Shaping a minibinder against a TnsA endonuclease domain protein

The site poses a problem of mixed chemistry: its helices display aromatic, aliphatic and sulfur-containing side chains right beside acidic ones. A binder has to cover the greasy surface while leaving each nearby carboxylate either water or a polar partner. The target is a TnsA endonuclease N-terminal domain-containing protein from Vibrio, and the binder is a helical miniprotein of 94 residues.

Target sequence: MGKRVTVESFLECAACYHFDFESSIVRFCSQPIRFSYCLNGKTHTYVPDFLVQFYTGVFKLYEVKSDMESSKEEFQCGWKAKVQGAFELGLELELAKEEEILDEVILSFCIDMLQEMT

Starting binder: HYNPLKNSRIRRLLNILTKKLIGMSPKDIKEFGKKIVKKAKSYRKKYGDMVGIEVTKVAILLFTQALNKQKDPKKRKAIANSITKFKKLLAEIQ

Structure prediction before any mutation:
């Protein structure tokens, strides 16, 4: 139960810590679309983890990976092609690293601690 | 296994917090510790146990850094008492 970050926890965390009047999350859905991309002359299919709608009107696709998984050569070789495939559909695909999300949480907590000292 | 100290902004904030904590009165240290227990519980409720664990560990790290630099016995006792509260919270989550 406490050993796994859920999809909602990730996006709630991101929304809370990057929240400002121009980049708040309105809604999201998991596994939103399936699309094809080309890598080394072969066609592959891919389903991103999320589609997120921001208050700015921007939509972004997201893949969530740890630093360990995202640093693997196999992942990195395919990532550029996936981003290009999304771009050809008119969609932005971003990598959301779990450790970066936790950094945002800790930064917010540190700021809250500083405010409590006043 | 997450390490917040790899982030330079977090390190910078922790340094600022440590300096401020060292200069607080024993009464203010006690009240601050109580507020941080409440804040850590709020983060746990909002974001789950994993977040609760990580923010509580950061509170322990901050107060431990301050304790290592503090010489005044009354301030040292207040800091140590807060660390005990944070460790109790950490154990309750885990």
């Amino acid at each position: 139960m406490g050993k796994r970050v859920t999809v909602e926890s990730f996006l709630e965390c991101a929304a809370c810590y990057h929240f400002d009047f121009e980049s708040s999350i309105v809604r999201f859905c998991s596994q939103p679309i399936r699309f094809s991309y080309c890598l080394n002359g072969k066609t592959h299919t891919y389903v991103p983890d999320f589609l997120v709608q921001f208050y700015t009107g921007v939509f972004k696709l997201y893949e969530v990976k740890s630093d360990m998984e995202s640093s693997k050569e196999e992942f990195q070789c395919g990532w550029k092609a996936k981003v290009q495939g999304a771009f050809e559909l008119g969609l932005e695909l971003e990598l959301a690293k779990e450790e970066e999300i936790l950094d945002e949480v800790i930064l917010s907590f540190c700021i809250d601690m500083l405010q409590e000292m006043t | 296994h997450y390490n917040p100290l790899k982030n330079s902004r977090i390190r910078r904030l922790l340094n600022i917090l440590t300096k401020k904590l060292i200069g607080m009165s024993p009464k203010d240290i006690k009240e601050f510790g109580k507020k941080i227990v409440k804040k850590a519980k709020s983060y746990r409720k909002k974001y789950g146990d994993m977040v609760g664990i990580e923010v509580t560990k950061v509170a322990i790290l901050l107060f431990t850094q301050a304790l290592n630099k503090q010489k005044d016995p009354k301030k040292r006792k207040a800091i140590a008492n807060s660390i005990t509260k944070f460790k109790k919270l950490l154990a309750e989550i885990q």

At the start, the binder's opening loop and first helix follow the target from Leu102 to Met117. Its second helix reaches target Tyr17, Phe109 and Glu116, and its third meets target Ile106, Phe109 and Met113. Every structure and outcome here is a computed prediction, with no experiment behind it. Each round mutates the reference, meaning the best binder so far, and is compared with it.

Round 1 makes F32N/V58I and comes out about level by the score, so the starting design stays the reference. In helix 2, Phe32 lies against target Met113, Glu116 and Met117, whereas Asn32 keeps only Met117 and adds a hydrogen bond to the backbone of target Thr118. In helix 3, the larger Ile58 retains target Ile106 and also reaches Phe109. Losses and gains may cancel.

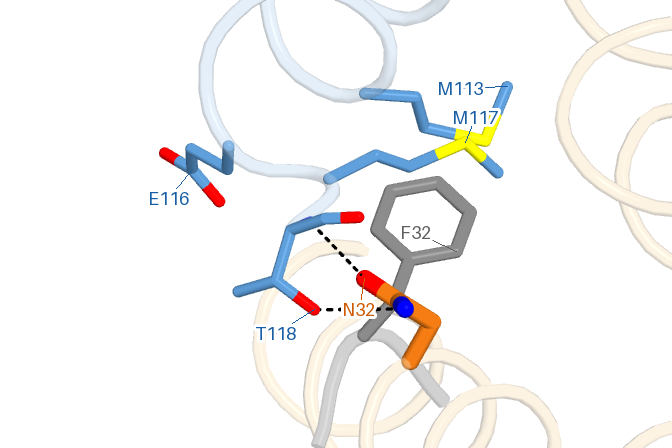
F32N, with the old side chain gray, the new one orange, and target Met113, Glu116, Met117 and Thr118 blue. Dashes in these pictures mark polar contacts in a single prediction; the discussion ignores those that don't recur across predictions.

Round 2, L13V/L62M, leaves the score essentially unchanged and is not kept. Position 13 in helix 1 still touches target Cys110, and position 62 in helix 3 still touches target Met113. Both swaps exchange one nonpolar side chain for another, which probably explains the tolerance.

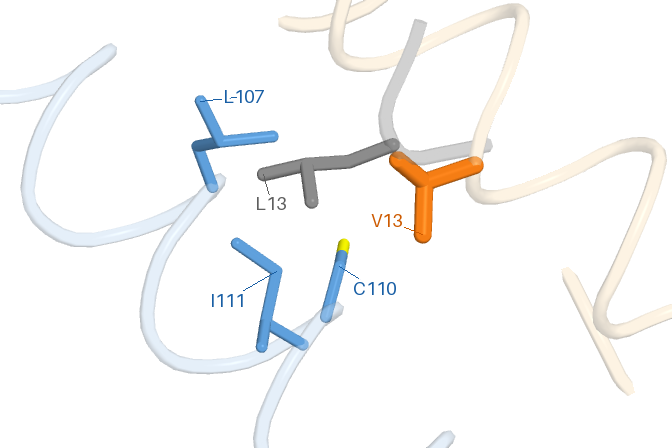
L13V beside target Leu107, Cys110 and Ile111.

Round 3 introduces V55R, which is far superior by the score and becomes the reference. Val55, in helix 3, contacts only target Phe109. Arginine preserves that contact and adds a hydrogen bond to target Tyr17. Its hydrocarbon stem and polar tip seem well matched to an aromatic patch with polar borders. Nearby, binder Lys39 gains a salt bridge to target Asp112, although binder Ile36 loses some packing. The gain belongs to this one mutation, but may partly act through its neighbours.

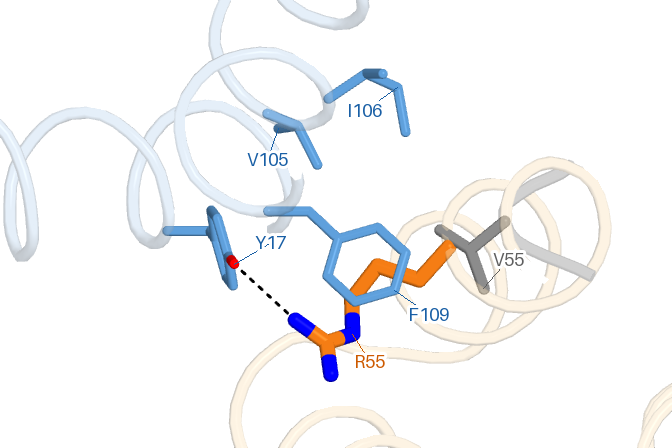
V55R among target Tyr17, Val105, Ile106 and Phe109.

In round 4, N7T/R55V is far inferior by the score and is discarded. Valine at 55 still meets target Phe109 but cannot bond to Tyr17. In the opening loop, Thr7 loses the hydrogen bond that Asn7 makes to target Asp103, and binder Tyr2 loses its bonds to the target backbone. Given round 3, removing the arginine probably explains much of the drop, while the cost of N7T alone is unknown.

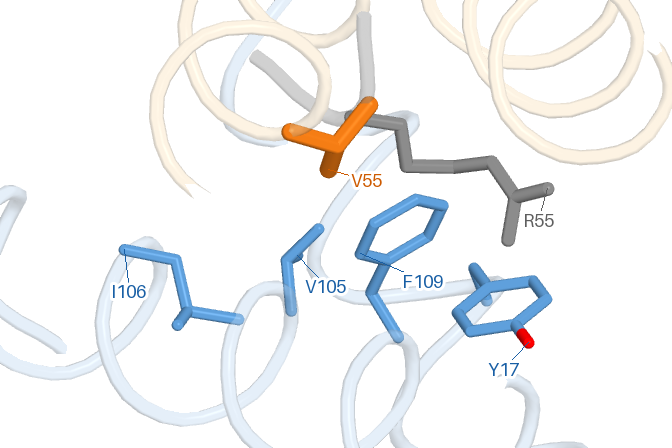
R55V with target Tyr17, Val105, Ile106 and Phe109.

Round 5 tries K20G, and the result is inferior by the score, so Lys20 stays. This helix 1 lysine rests against target Leu114 and Met117, a reminder that a charged residue can also supply nonpolar surface. Glycine only grazes Met117, and binder Leu62 loses target Met113. A new salt bridge from binder Arg55 to target Asp112 does not compensate. Lost packing and glycine's poor helix propensity are both plausible causes.

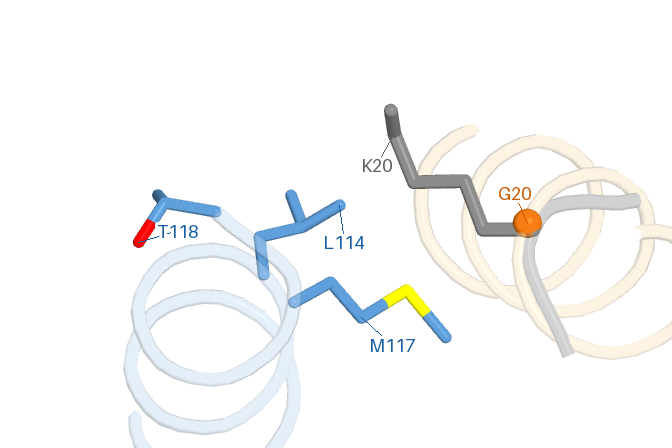
K20G near target Leu114, Met117 and Thr118.

Round 6 brings L13Q/I36Q, a pair that is superior by the score and is carried forward. Gln13 contacts target Cys110, as leucine does. In helix 2, Ile36 has only marginal contact with target Phe109 and Met113, while Gln36 settles against Met113 and donates a hydrogen bond to target Glu116. An amide suits this boundary between greasy and acidic surface, though the two mutations' contributions cannot be separated.

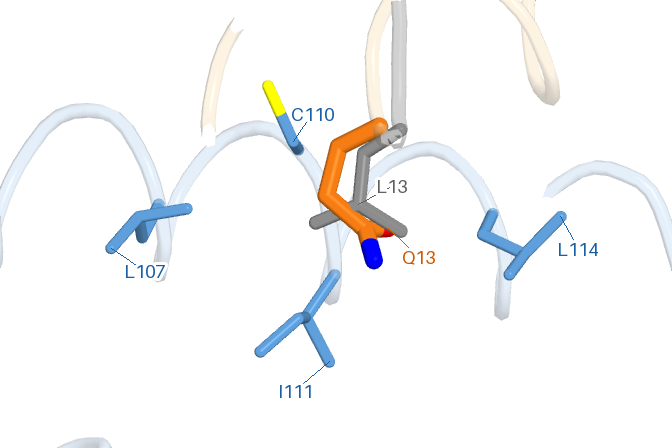
L13Q facing target Leu107, Cys110, Ile111 and Leu114.

With N7Y/F32W, round 7 proves inferior by the score, and the reference holds. Tyr7 touches target Asp103 but lacks asparagine's hydrogen bond. Trp32 keeps target Met113 and Met117 but gives up Glu116, which also loses a salt bridge from binder Arg55. The bulkier rings may fit less well, and either could be responsible.

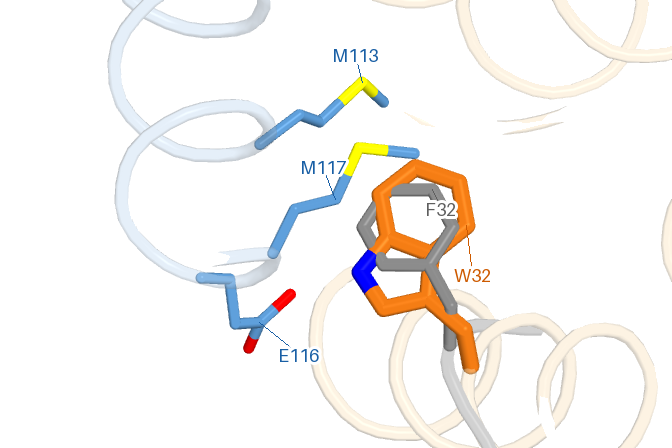
F32W alongside target Met113, Glu116 and Met117.

Round 8 tests Q36I/K46R, which is inferior by the score and is dropped. Ile36 retains target Met113 but cannot hydrogen-bond to Glu116. Further along helix 2, Lys46 forms a salt bridge with target Asp20, a residue that Arg46 scarcely reaches. Conserving a charge does not necessarily conserve its geometry, and losing these links to acidic residues is a likely reason for the decline.

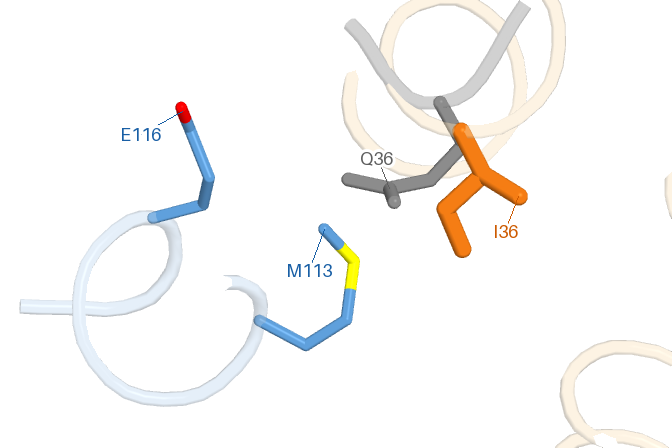
Q36I next to target Met113 and Glu116.

K35L, in round 9, roughly ties with the reference by the score and is not adopted. Lys35 in helix 2 hydrogen-bonds to the backbone of target Glu116, and leucine substitutes simple packing against the same residue. That particular bond therefore seems dispensable.

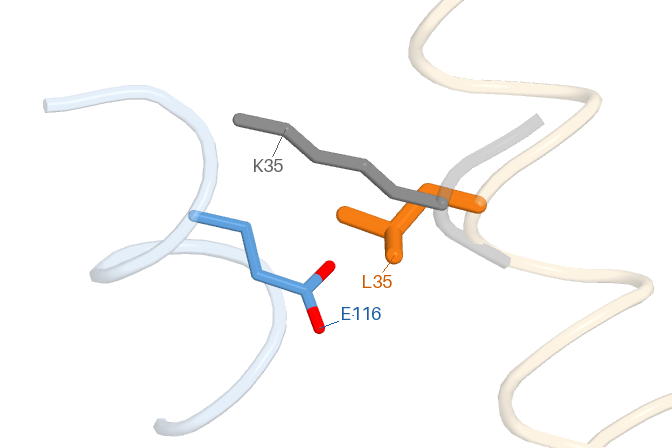
K35L beside target Glu116.

Round 10 makes L17K/K20T, and by the score it is inferior, so neither mutation is kept. Leu17 in helix 1 nestles among target Cys110, Met113, Leu114 and Met117. Lys17 bonds to the backbone of Cys110 and still touches Leu114 and Met117, but loses Met113. The shorter Thr20 keeps target Met117 and lets go of Leu114. Placing a charge in this nonpolar patch while thinning its cover probably costs more than the new bond returns.

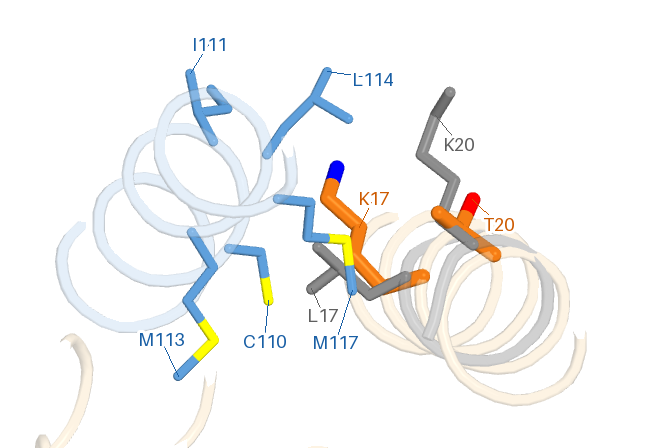
L17K/K20T with target Cys110, Ile111, Met113, Leu114 and Met117.

Round 11, R9L/Y47I, is also inferior by the score and is set aside. Arg9 in helix 1 forms a salt bridge with target Glu104 and lies along Leu107, whereas leucine merely brushes Leu107. Tyr47 in helix 2 covers target Cys16, Tyr17 and Asp20 and hydrogen-bonds to that aspartate, while Ile47 touches only target Cys13 and Tyr17. Each mutation deprives a carboxylate of a partner, which may explain the outcome.

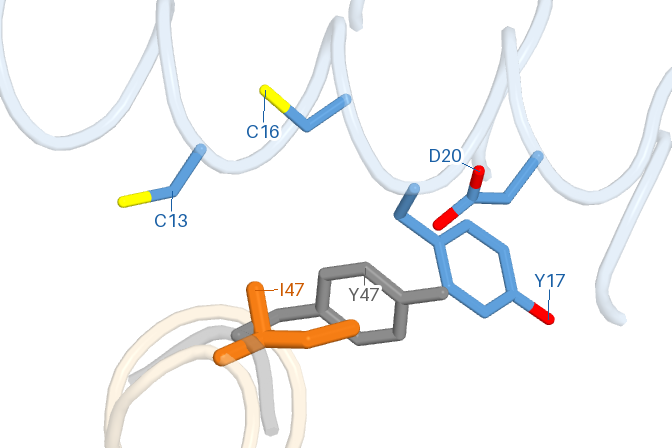
Y47I among target Cys13, Cys16, Tyr17 and Asp20.

In round 12, F32Y/K35R makes no appreciable difference to the score, and the reference stands. Tyr32 keeps target Glu116 and Met117, trading packing against Met113 for a bond to its backbone. Arg35 retains the backbone bond to target Glu116 and adds a salt bridge. However, binder Gln36 and Arg55 lose their links to that glutamate, so it seems simply to change partners.

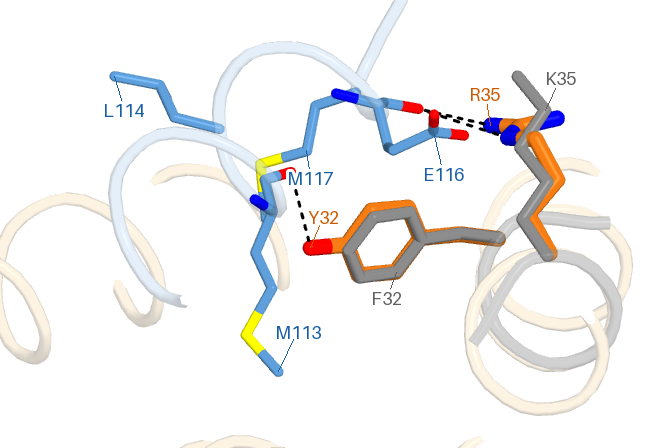
F32Y/K35R near target Met113, Leu114, Glu116 and Met117.

Round 13 introduces P4Y/V51D, which is far inferior by the score and is rejected. Tyr4 in the opening loop touches target Ile106 as proline does, though binder Tyr2 loses that contact. Val51 in helix 3 sits against target Phe10, Cys13 and Ala14, and aspartate makes only glancing contact there. Stripping water from a carboxylate beside nonpolar residues is costly, making V51D a plausible cause, but replacing the loop's rigid proline may also matter.

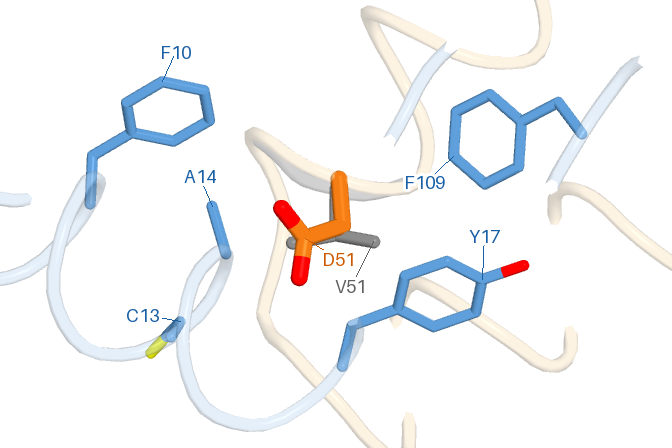
V51D with target Phe10, Cys13, Ala14, Tyr17 and Phe109.

Round 14 tries M50Y, which is on a par with the reference by the score, so methionine remains. Met50 in helix 3 touches target Phe10, and tyrosine adds target Leu102. Meanwhile binder Glu54 loses target Phe10, and binder Val51 shifts from target Cys13 to Tyr17 and Phe109. The ring appears to redistribute packing without improving it.

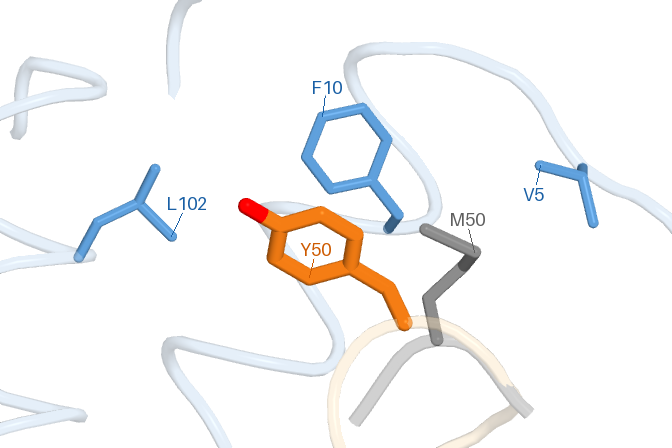
M50Y beside target Val5, Phe10 and Leu102.

Round 15 makes K35R/Y43I, and this design is superior by the score and becomes the reference. Arg35 bonds to the backbone of target Glu116, just as lysine does. In helix 2, Ile43 keeps tyrosine's contacts with target Tyr17 and Phe109 but loses its hydrogen bond to Asp112. The contacts do not explain the gain. The level results in rounds 9 and 12 hint that position 43 matters more than 35, but Y43I is not tested alone.

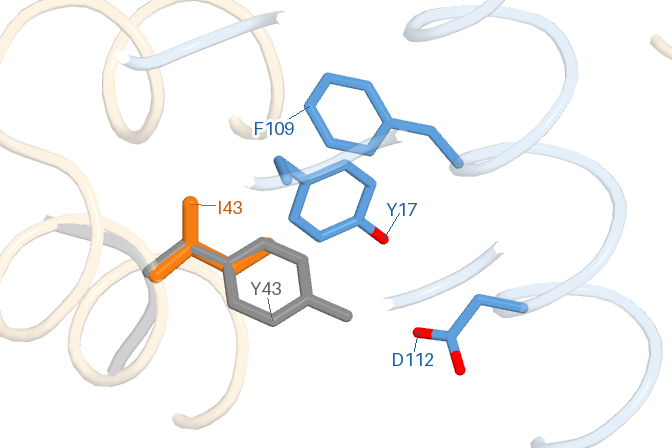
Y43I facing target Tyr17, Phe109 and Asp112.

In round 16, I43Y/L62F is inferior by the score and is not retained. Tyr43 recovers its bond to target Asp112, and Phe62 presses against target Met113 and Met117, which Leu62 hardly reaches. Added contacts evidently do not guarantee a better design. The result fits a preference for isoleucine at 43, although the bulk of Phe62 could also contribute.

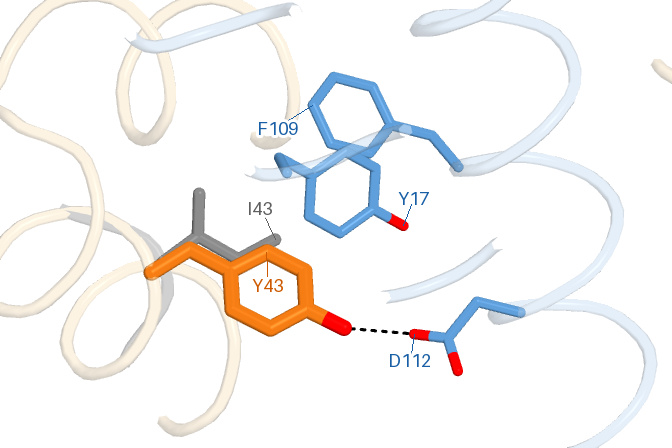
I43Y with target Tyr17, Phe109 and Asp112.

The best design overall comes from round 15 and carries L13Q/K35R/I36Q/Y43I/V55R. It is far superior to the start by the score, and its interface is predicted with confidence.

Final binder: HYNPLKNSRIRRQLNILTKKLIGMSPKDIKEFGKRQVKKAKSIRKKYGDMVGIERTKVAILLFTQALNKQKDPKKRKAIANSITKFKKLLAEIQ

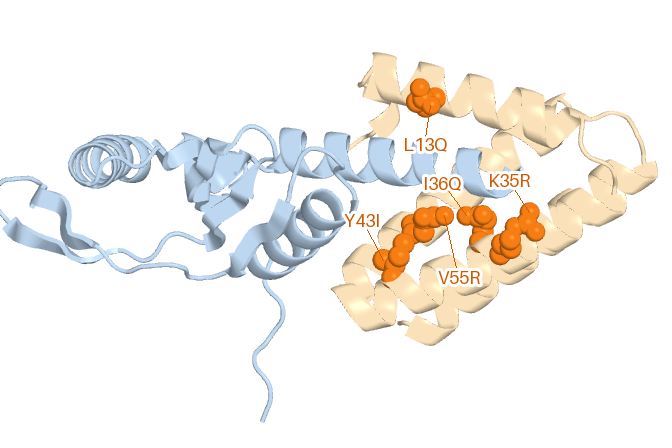
The final complex, with the target pale blue, the binder pale orange, and side chains that differ from the start as orange spheres.

The predictions favor a binder with nonpolar side chains over the target's greasy surface. Binder Ile10, Leu14, Leu17 and Val58, together with the stem of Lys20, cover the target helix from Ile106 to Met117. Binder Ile43 meets target Tyr17 and Phe109, and the small Val51 fits against target Phe10, Cys13 and Ala14. The clearest single preference is arginine over valine at binder position 55, which in the final model lies against target Phe109 and Met113 and forms a salt bridge with Asp112.

Around that core, the favored designs give the target's acids polar partners: binder Tyr2 and Asn7 for Asp103, Arg9 for Glu104, Gln36 for Glu116, Lys39 for Asp112 and Glu116, and Lys46 and Tyr47 for Asp20. Binder positions 13, 35 and 50 appear more tolerant. The predictions argue against glycine at 20 and, less directly because the mutations come in pairs, against a charge at 17 or 51 and against removing the acids' partners. Extra bulk or another hydrogen bond is not, by itself, a reason to expect tighter binding.